Researcher: The target is UPF0122 protein JFY71_08260 from Bacillota: MEKLVEVAILFDYYGELLSKKQFKMVDEYYNEDLSLTEIAELNNISKQAVSENLKRAINKLYSFEKKLNLINKGYNASKLLKKIKEDLNNLALKYSFSEEIIYKDIIFEIDKFLDENAGDNYL

The starting nanobody, numbered sequentially like the target, is: QLQLVESGGGLVQAGGSLRLSCTASGSTYGMGWFRQGPGKEREFVAVIYSPFGITYYVDSVKGRFTISRDNAKNTLYLQMNSLKSEDTAVYYCAARLRLQRQFDYWGKGTRVTVSS

Predicted structure:
Amino acid sequence: MEKLVEVAILFDYYGELLSKKQFKMVDEYYNEDLSLTEIAELNNISKQAVSENLKRAINKLYSFEKKLNLINKGYNASKLLKKIKEDLNNLALKYSFSEEIIYKDIIFEIDKFLDENAGDNYL
Amino acid sequence: QLQLVESGGGLVQAGGSLRLSCTASGSTYGMGWFRQGPGKEREFVAVIYSPFGITYYVDSVKGRFTISRDNAKNTLYLQMNSLKSEDTAVYYCAARLRLQRQFDYWGKGTRVTVSS
């Protein structure tokens, strides 16, 4: 269960770095919810070959994160920006500058980043 | 709307070198090169990500190709050395603006032909 979510997140970030054959097979298993047997029939290969190909593709996805660290960096940046946003909101209430254009612009940019990185806390 | 324009493709003999360029019309988070050889599927070649310039290469080009980026010019480069006939392809520049999104922006490609 937890690994399924991890692989889905990795696939969202790094799937395009896989070969097209690897991409399609990961997509069939994790997004289309096909069984190993169904994938084997669609690709005219053995069930064992499907399992081995998926394992290699998933290992590549993990190696991309190990090298590139995009998911972990996004998660840490989101945590920091949430804290900064909270502190800014508190200051804006305390000193009555919630209507300042600069304040609103800062909050908008933070919210834009947080929206783009939502859901990455599983890794 | 982000636009990507590749240049630098051409005909080169095996063992030779080429340098590809891709100019982006705006800032990007990650950029990469992909290629499609004759009768083949498009494949990943190399990527580079901001702000630390972290790179990743497909195994077949490691040690021969170098990806780099000039942030001031919004320009991505691919230095291709020790070219082989199997490097013959249309090379595409691609970009992503966000951490959670796949490559959403693609150039039209530049052709590289490696003759024996």
């Amino acid at each position: 269960m937890e690994k399924l979510v991890e692989v889905a997140i990795l696939f969202d970030y790094y799937g395009e770095l896989l070969s097209k054959k690897q991409f399609k097979m990961v997509d069939e298993y994790y997004n289309e919810d096909l069984s190993l047997t169904e994938i084997a029939e669609l690709n005219n290969i053995s069930k064992q070959a499907v399992s081995e190909n998926l394992k290699r593709a998933i290992n590549k996805l993990y190696s991309f994160e190990k090298k590139l660290n995009l998911i972990n960096k996004g998660y840490n940046a989101s945590k920091l920006l949430k804290k900064i946003k909270e502190d800014l909101n508190n200051l804006a209430l305390k000193y009555s500058f919630s209507e300042e254009i600069i304040y609103k612009d800062i909050i908008f940019e933070i919210d834009k980043f947080l929206d783009e990185n939502a859901g990455d806390n599983y890794l | 709307q982000l636009q990507l324009v590749e240049s630098g493709g051409g005909l080169v003999q095996a063992g030779g070198s080429l340098r590809l360029s891709c100019t982006a019309s705006g800032s990007t988070y990650g950029m990469g090169w992909f290629r499609q050889g004759p009768g083949k599927e498009r494949e990943f070649v190399a990527v580079i990500y901001s702000p630390f310039g972290i790179t990743y290469y497909v195994d077949s080009v490691k040690g021969r190709f170098t990806i780099s980026r000039d942030n001031a010019k919004n320009t991505l480069y691919l230095q291709m050395n020790s070219l082989k006939s199997e490097d013959t392809a249309v090379y595409y520049c691609a970009a992503r603006l966000r951490l959670q999104r796949q490559f959403d922006y693609w150039g039209k490609g530049t052709r590289v032909t490696v003759s024996s």

Modeller: All structures and binding outcomes here are computed predictions, not measurements.

Researcher: In the first round, what's the effect of mutating the binder's arginine 96 to tyrosine?

Modeller: Negative, by prediction. Arg96 hydrogen-bonds to the backbone of target Tyr13, which a rigid ring may be unable to do from there. The mutant can't be placed reliably, so that is an inference. The starting design remains the baseline, our best so far.

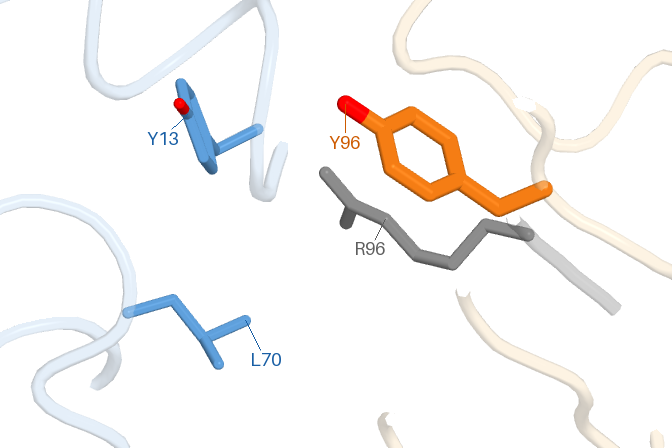
Arginine 96 to tyrosine, with the old side chain gray, the new one orange, and target Tyr13 and Leu70 blue. These views use one predicted model apiece and draw its polar contacts as dashes; only those that persist from model to model count as bonds in the text.

Researcher: Does tyrosine 49 to asparagine hurt binding?

Modeller: Yes, predicted binding suffers badly. Tyr49 rests against target Leu68 and Leu70. The mutant's position is uncertain, but a small polar amide is probably a poor partner for two leucines.

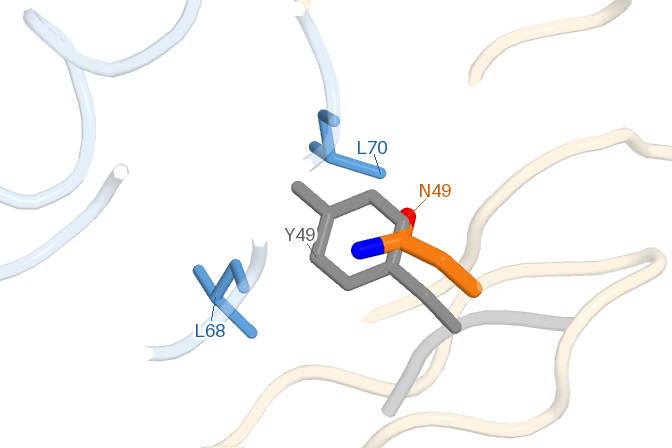
Tyrosine 49 to asparagine, beside target Leu68 and Leu70.

Researcher: How's binding affected by tyrosine 49 to histidine?

Modeller: Negatively, in the prediction, with no dependable picture of the new contacts. Histidine keeps a ring, but a smaller, more polar one that may cover those leucines less well.

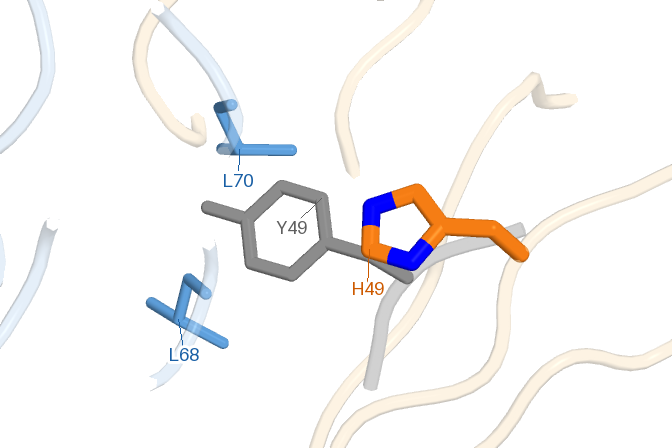
Tyrosine 49 to histidine, beside target Leu68 and Leu70.

Researcher: Does tyrosine 56 to asparagine strengthen the binder's hold?

Modeller: No, the modelled hold gets much weaker. Tyr56 lies against target Phe64, Lys67 and Leu68. Asparagine is presumably too short and polar to span that patch, though how this mutant sits is unresolved.

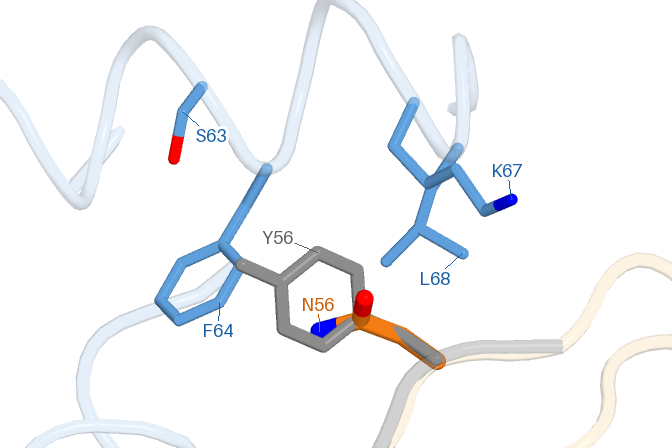
Tyrosine 56 to asparagine, with target Phe64, Lys67 and Leu68.

Researcher: What's the effect of leucine 99 to isoleucine together with glutamine 100 to arginine?

Modeller: Neutral, as computed, so neither is kept. Both positions still touch target Tyr13, while residue 99 trades target Phe113 for Asn117. Residue 100 gives up a hydrogen bond to the backbone of target Ala118 and forms salt bridges with Asp12 and Asp120. Gains and losses may cancel, but this round can't separate them.

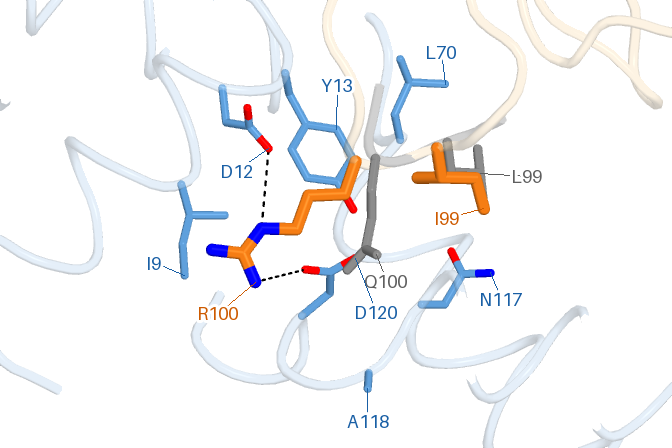
Leucine 99 to isoleucine and glutamine 100 to arginine, with target Asp12, Tyr13, Asn117, Ala118 and Asp120.

Researcher: Does tyrosine 29 to phenylalanine hurt binding?

Modeller: No, predicted binding is essentially unchanged, and the baseline stays. Tyr29 leans on target Leu70, whereas phenylalanine only grazes it. Neither that contact nor the hydroxyl seems to matter much here.

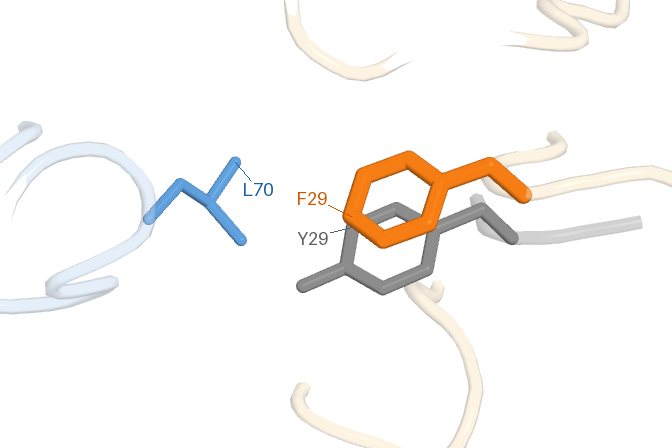
Tyrosine 29 to phenylalanine, near target Leu70.

Researcher: How's binding affected by tyrosine 49 to phenylalanine plus glutamine 102 to arginine?

Modeller: Positively, by prediction, and both enter the baseline. Phe49 keeps the contacts with target Leu68 and Leu70 without a hydroxyl. Gln102 touches target Glu16, while the longer Arg102 also reaches Phe11 and Phe23. Elsewhere, binder Tyr29 meets target Phe113, and the backbone of binder Leu99 hydrogen-bonds to target Asn117. Arginine's reach may help, but neither mutation can be credited alone.

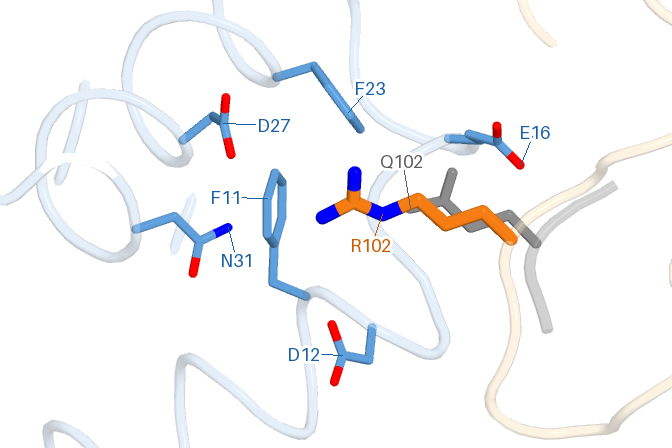
Glutamine 102 to arginine, with target Phe11, Asp12, Glu16 and Phe23.

Researcher: Does tyrosine 56 to phenylalanine strengthen this baseline's hold?

Modeller: No, binding is expected to be far weaker. Only a hydroxyl leaves the ring that meets target Phe64, Lys67 and Leu68, yet no trustworthy bound arrangement emerges. The contacts don't explain why it matters so much.

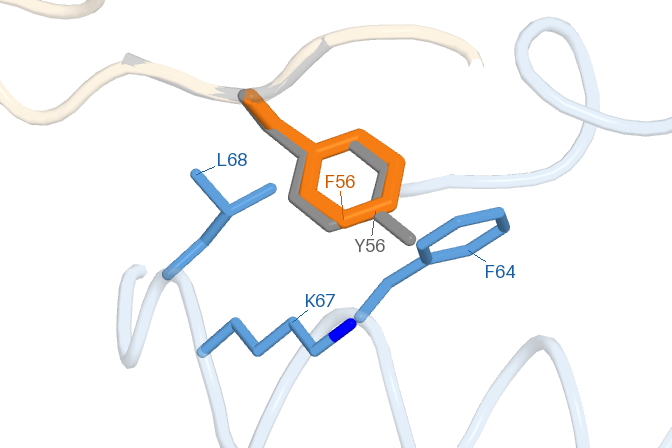
Tyrosine 56 to phenylalanine, with target Phe64, Lys67 and Leu68.

Researcher: What's the effect of tyrosine 29 to glycine?

Modeller: Strongly negative, as modelled. Glycine removes the side chain touching target Phe113 and may also loosen the loop. The resulting contacts are too uncertain to describe.

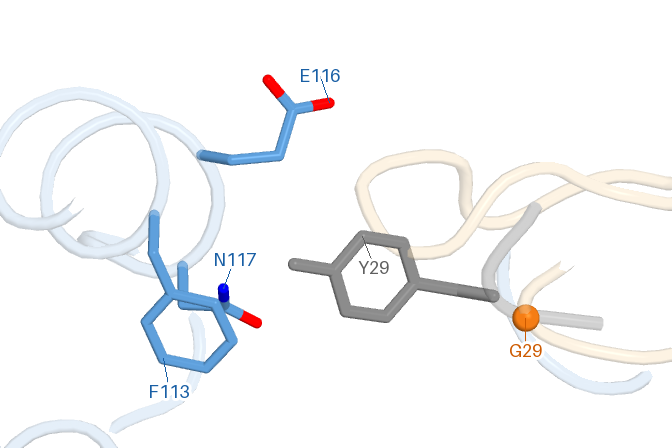
Tyrosine 29 to glycine, with target Phe113, Glu116 and Asn117.

Researcher: Does tyrosine 56 to phenylalanine with arginine 102 to glutamate hurt binding?

Modeller: Yes, it hurts predicted binding severely, and the binder's placement is unclear. Tyr56 again loses its hydroxyl, and replacing Arg102 puts a negative charge where target Glu16 could repel it. But Phe56 alone already causes a large drop, so glutamate's share is unknown.

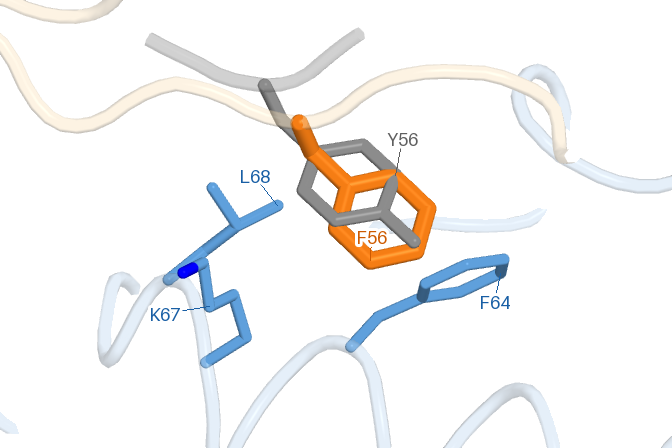
The tyrosine 56 to phenylalanine mutation of this pair, with target Phe64, Lys67 and Leu68.

Researcher: How's binding affected by threonine 55 to glutamine?

Modeller: It isn't, really, in the prediction, so threonine stays. Either residue just brushes target Leu68. Binder Tyr29 gains a hydrogen bond to target Glu116, while binder Phe49 leaves target Leu68 and binder Leu99 loses its bond to target Asn117, with little net effect.

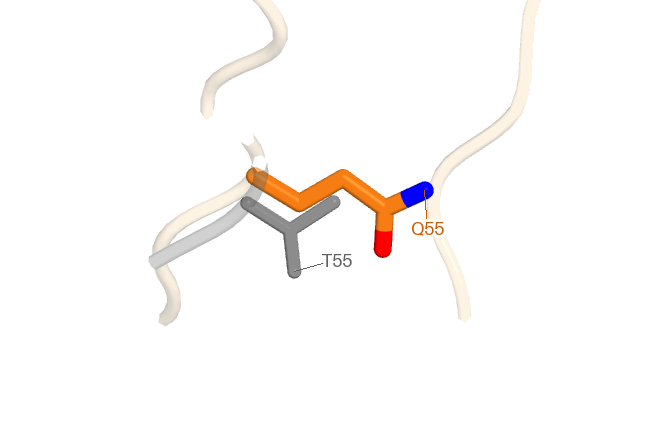
Threonine 55 to glutamine, with no target residue near enough to draw.

Researcher: Does phenylalanine 103 to methionine strengthen the hold?

Modeller: Yes, it strengthens modelled binding and joins the baseline. Both residues touch target Glu16 and hydrogen-bond to it through their backbone, so local contacts don't explain the gain. Flexible methionine may let the binder settle differently: its Tyr29 gains target Glu116 and Asn117, while its Val47, Phe49 and Tyr56 lose target Leu17, Leu68 and Lys67, respectively.

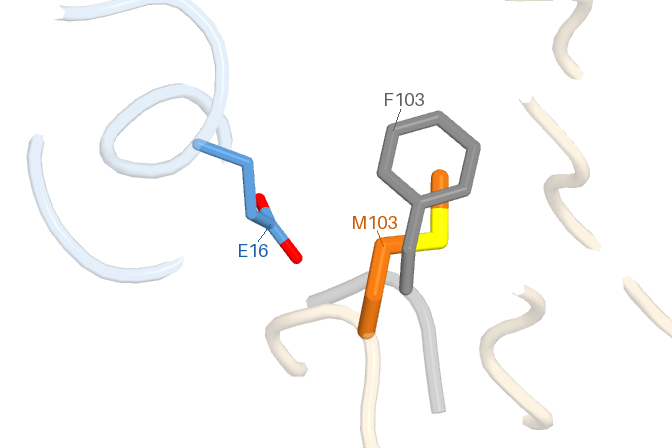
Phenylalanine 103 to methionine, beside target Glu16.

Researcher: What's the effect of arginine 101 to glycine?

Modeller: Positive, as computed, and it is carried forward. Arg101 hardly reaches target Asp12, whereas Gly101 makes a backbone-to-backbone hydrogen bond with it. Glycine's freedom probably lets the loop approach more closely. Among other shifts, binder Ser27 gains a hydrogen bond to target Lys112, and binder Arg96 loses a salt bridge with target Glu16.

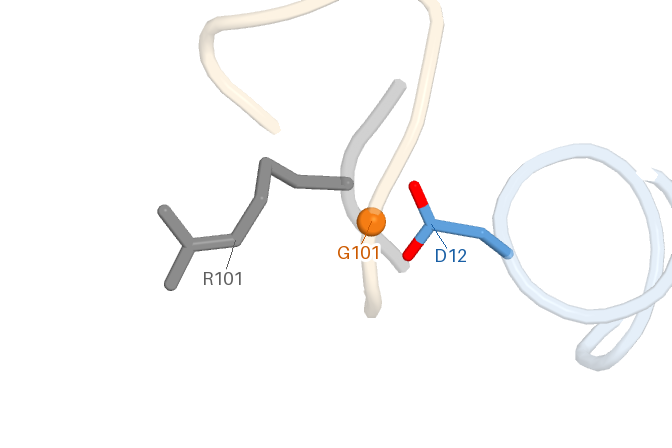
Arginine 101 to glycine, beside target Asp12.

Researcher: Does isoleucine 54 to tryptophan hurt binding?

Modeller: Yes, predicted binding falls sharply. Ile54 fits against target Leu68, Leu70 and Lys73, and tryptophan loses Leu70. The bulky ring may displace its neighbours, since binder Phe52 also comes away from target Leu70 and Gly74.

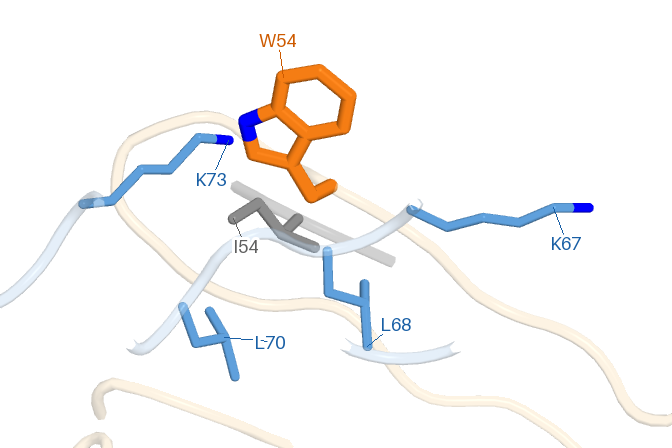
Isoleucine 54 to tryptophan, with target Leu68, Leu70 and Lys73.

Researcher: How's binding affected by leucine 99 to isoleucine on its own?

Modeller: Very negatively, by prediction. Leu99 now contacts target Leu70, Phe113 and Asn117, with a backbone hydrogen bond to the last. Isoleucine keeps only the packing against Asn117, perhaps because branching next to the backbone fits poorly. The earlier neutral round includes Arg100 and uses a different baseline, either of which could mask that cost.

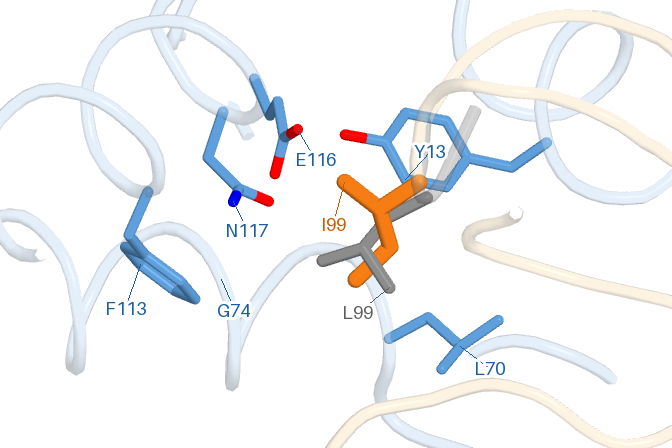
Leucine 99 to isoleucine, with target Leu70, Phe113 and Asn117.

Researcher: Does tyrosine 29 to valine strengthen the hold?

Modeller: Yes, computed binding strengthens, making this the baseline. Tyr29 touches target Phe113, Glu116 and Asn117, and valine only Glu116. However, binder Pro51 now meets target Asn117, and binder Phe34 and Arg96 regain target Glu16, though a few other contacts lapse. With phenylalanine neutral and glycine damaging on earlier baselines, the position seems to need a side chain, but not a ring.

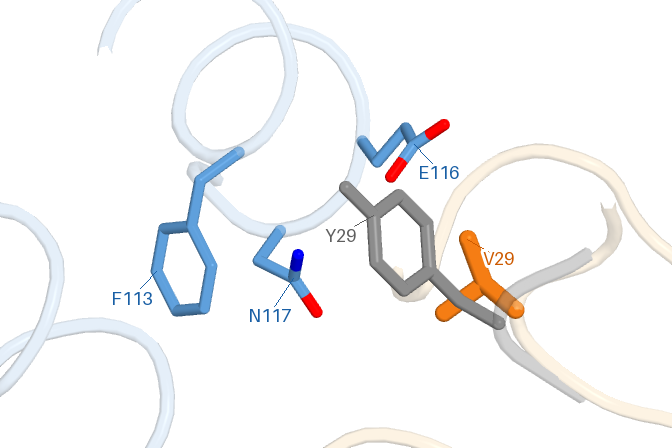
Tyrosine 29 to valine, with target Phe113, Glu116 and Asn117.

Researcher: What's the effect of phenylalanine 52 to glutamine with methionine 103 to histidine?

Modeller: Strongly negative, in the prediction. Phe52 lies along a target helix at Lys73, Gly74 and Ala77, while glutamine offers just a hydrogen bond to Lys73. His103 keeps methionine's contacts with target Glu16 and adds a hydrogen bond. Lost nonpolar packing may outweigh the new polar bonds, but the blame can't be divided.

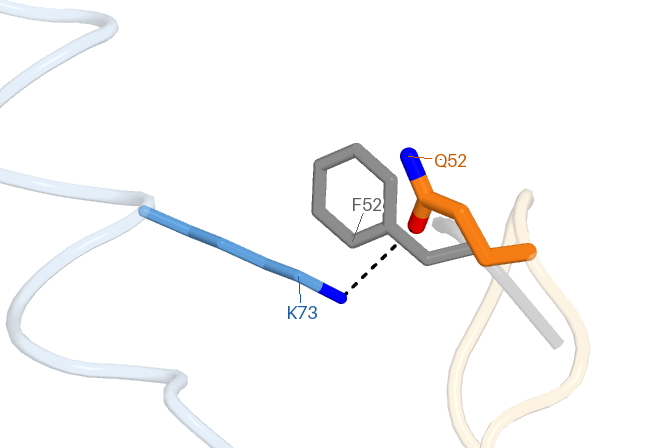
Phenylalanine 52 to glutamine near target Lys73, with the old binder overlaid on the new pose.

Researcher: Does arginine 96 to leucine hurt binding?

Modeller: Yes, the predicted loss is large, and the complex is left ill-defined. Leucine's side chain can neither hydrogen-bond to the backbone of target Tyr13 nor form a salt bridge with Glu16. Since tyrosine also fares worse, arginine's reach and charge probably matter.

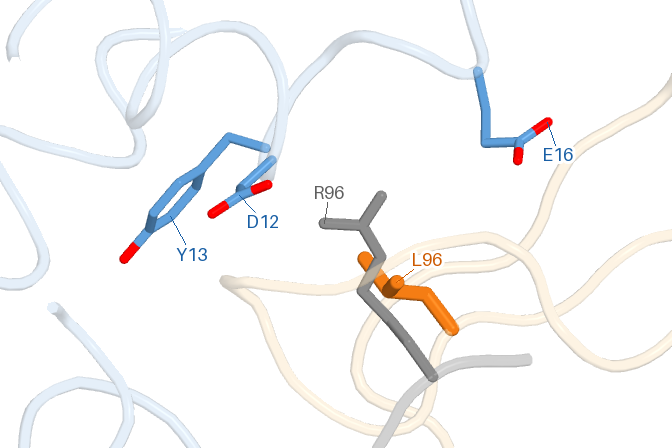
Arginine 96 to leucine, with target Asp12, Tyr13 and Glu16.

Researcher: How's binding affected by glutamine 100 to isoleucine?

Modeller: Negatively, as modelled, so glutamine stays. Isoleucine still touches target Asp12 and Tyr13, but loses the hydrogen bonds to Asp12 and Asp120 and the packing against the loop at Gly119 and Asp120. This acidic patch appears to prefer a polar partner, consistent with arginine being tolerated in the earlier pair.

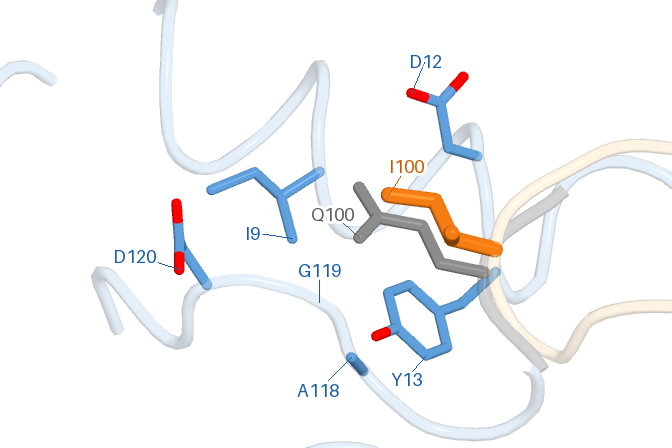
Glutamine 100 to isoleucine, with target Asp12, Tyr13, Gly119 and Asp120.

Researcher: Which design comes out best overall?

Modeller: The one combining tyrosine 29 to valine, tyrosine 49 to phenylalanine, arginine 101 to glycine, glutamine 102 to arginine and phenylalanine 103 to methionine. It is predicted to bind far better than the start, with a confidently modelled interface.

Its sequence is: QLQLVESGGGLVQAGGSLRLSCTASGSTVGMGWFRQGPGKEREFVAVIFSPFGITYYVDSVKGRFTISRDNAKNTLYLQMNSLKSEDTAVYYCAARLRLQGRMDYWGKGTRVTVSS

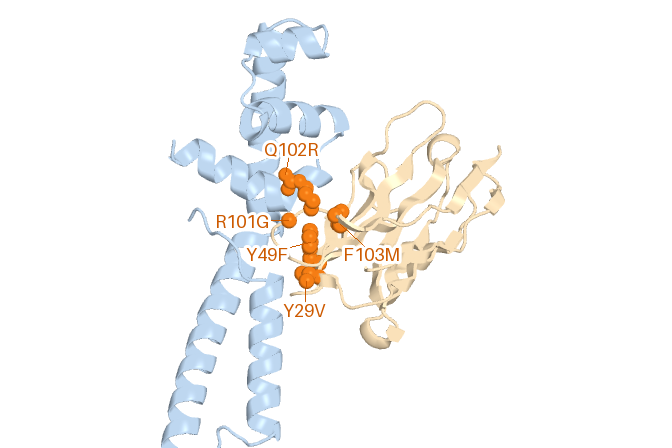
The final complex, with the target pale blue, the binder pale orange and the mutated side chains as orange spheres.

Researcher: What does this target want from a binder?

Modeller: At the target's acidic Asp12, Glu16 and Asp120, the predictions favor hydrogen-bond donors and positive charge, supplied by binder Arg96, Gln100 and Arg102. In the same binder loop, they favor glycine at 101 for a backbone bond, methionine at 103 beside target Glu16, and leucine at 99 against target Tyr13 and Leu70.

Along the target's surface from Phe64 to Ala77, they favor nonpolar and aromatic side chains of fitting size: binder Phe49, Phe52, Ile54 and Tyr56, hydroxyl included. At binder position 29, compact valine is preferred.

They argue against small polar residues at 49 or 56, phenylalanine at 56, tryptophan at 54, glycine at 29, isoleucine alone at 99, and trading the polar side chains at 96 or 100 for hydrophobic ones.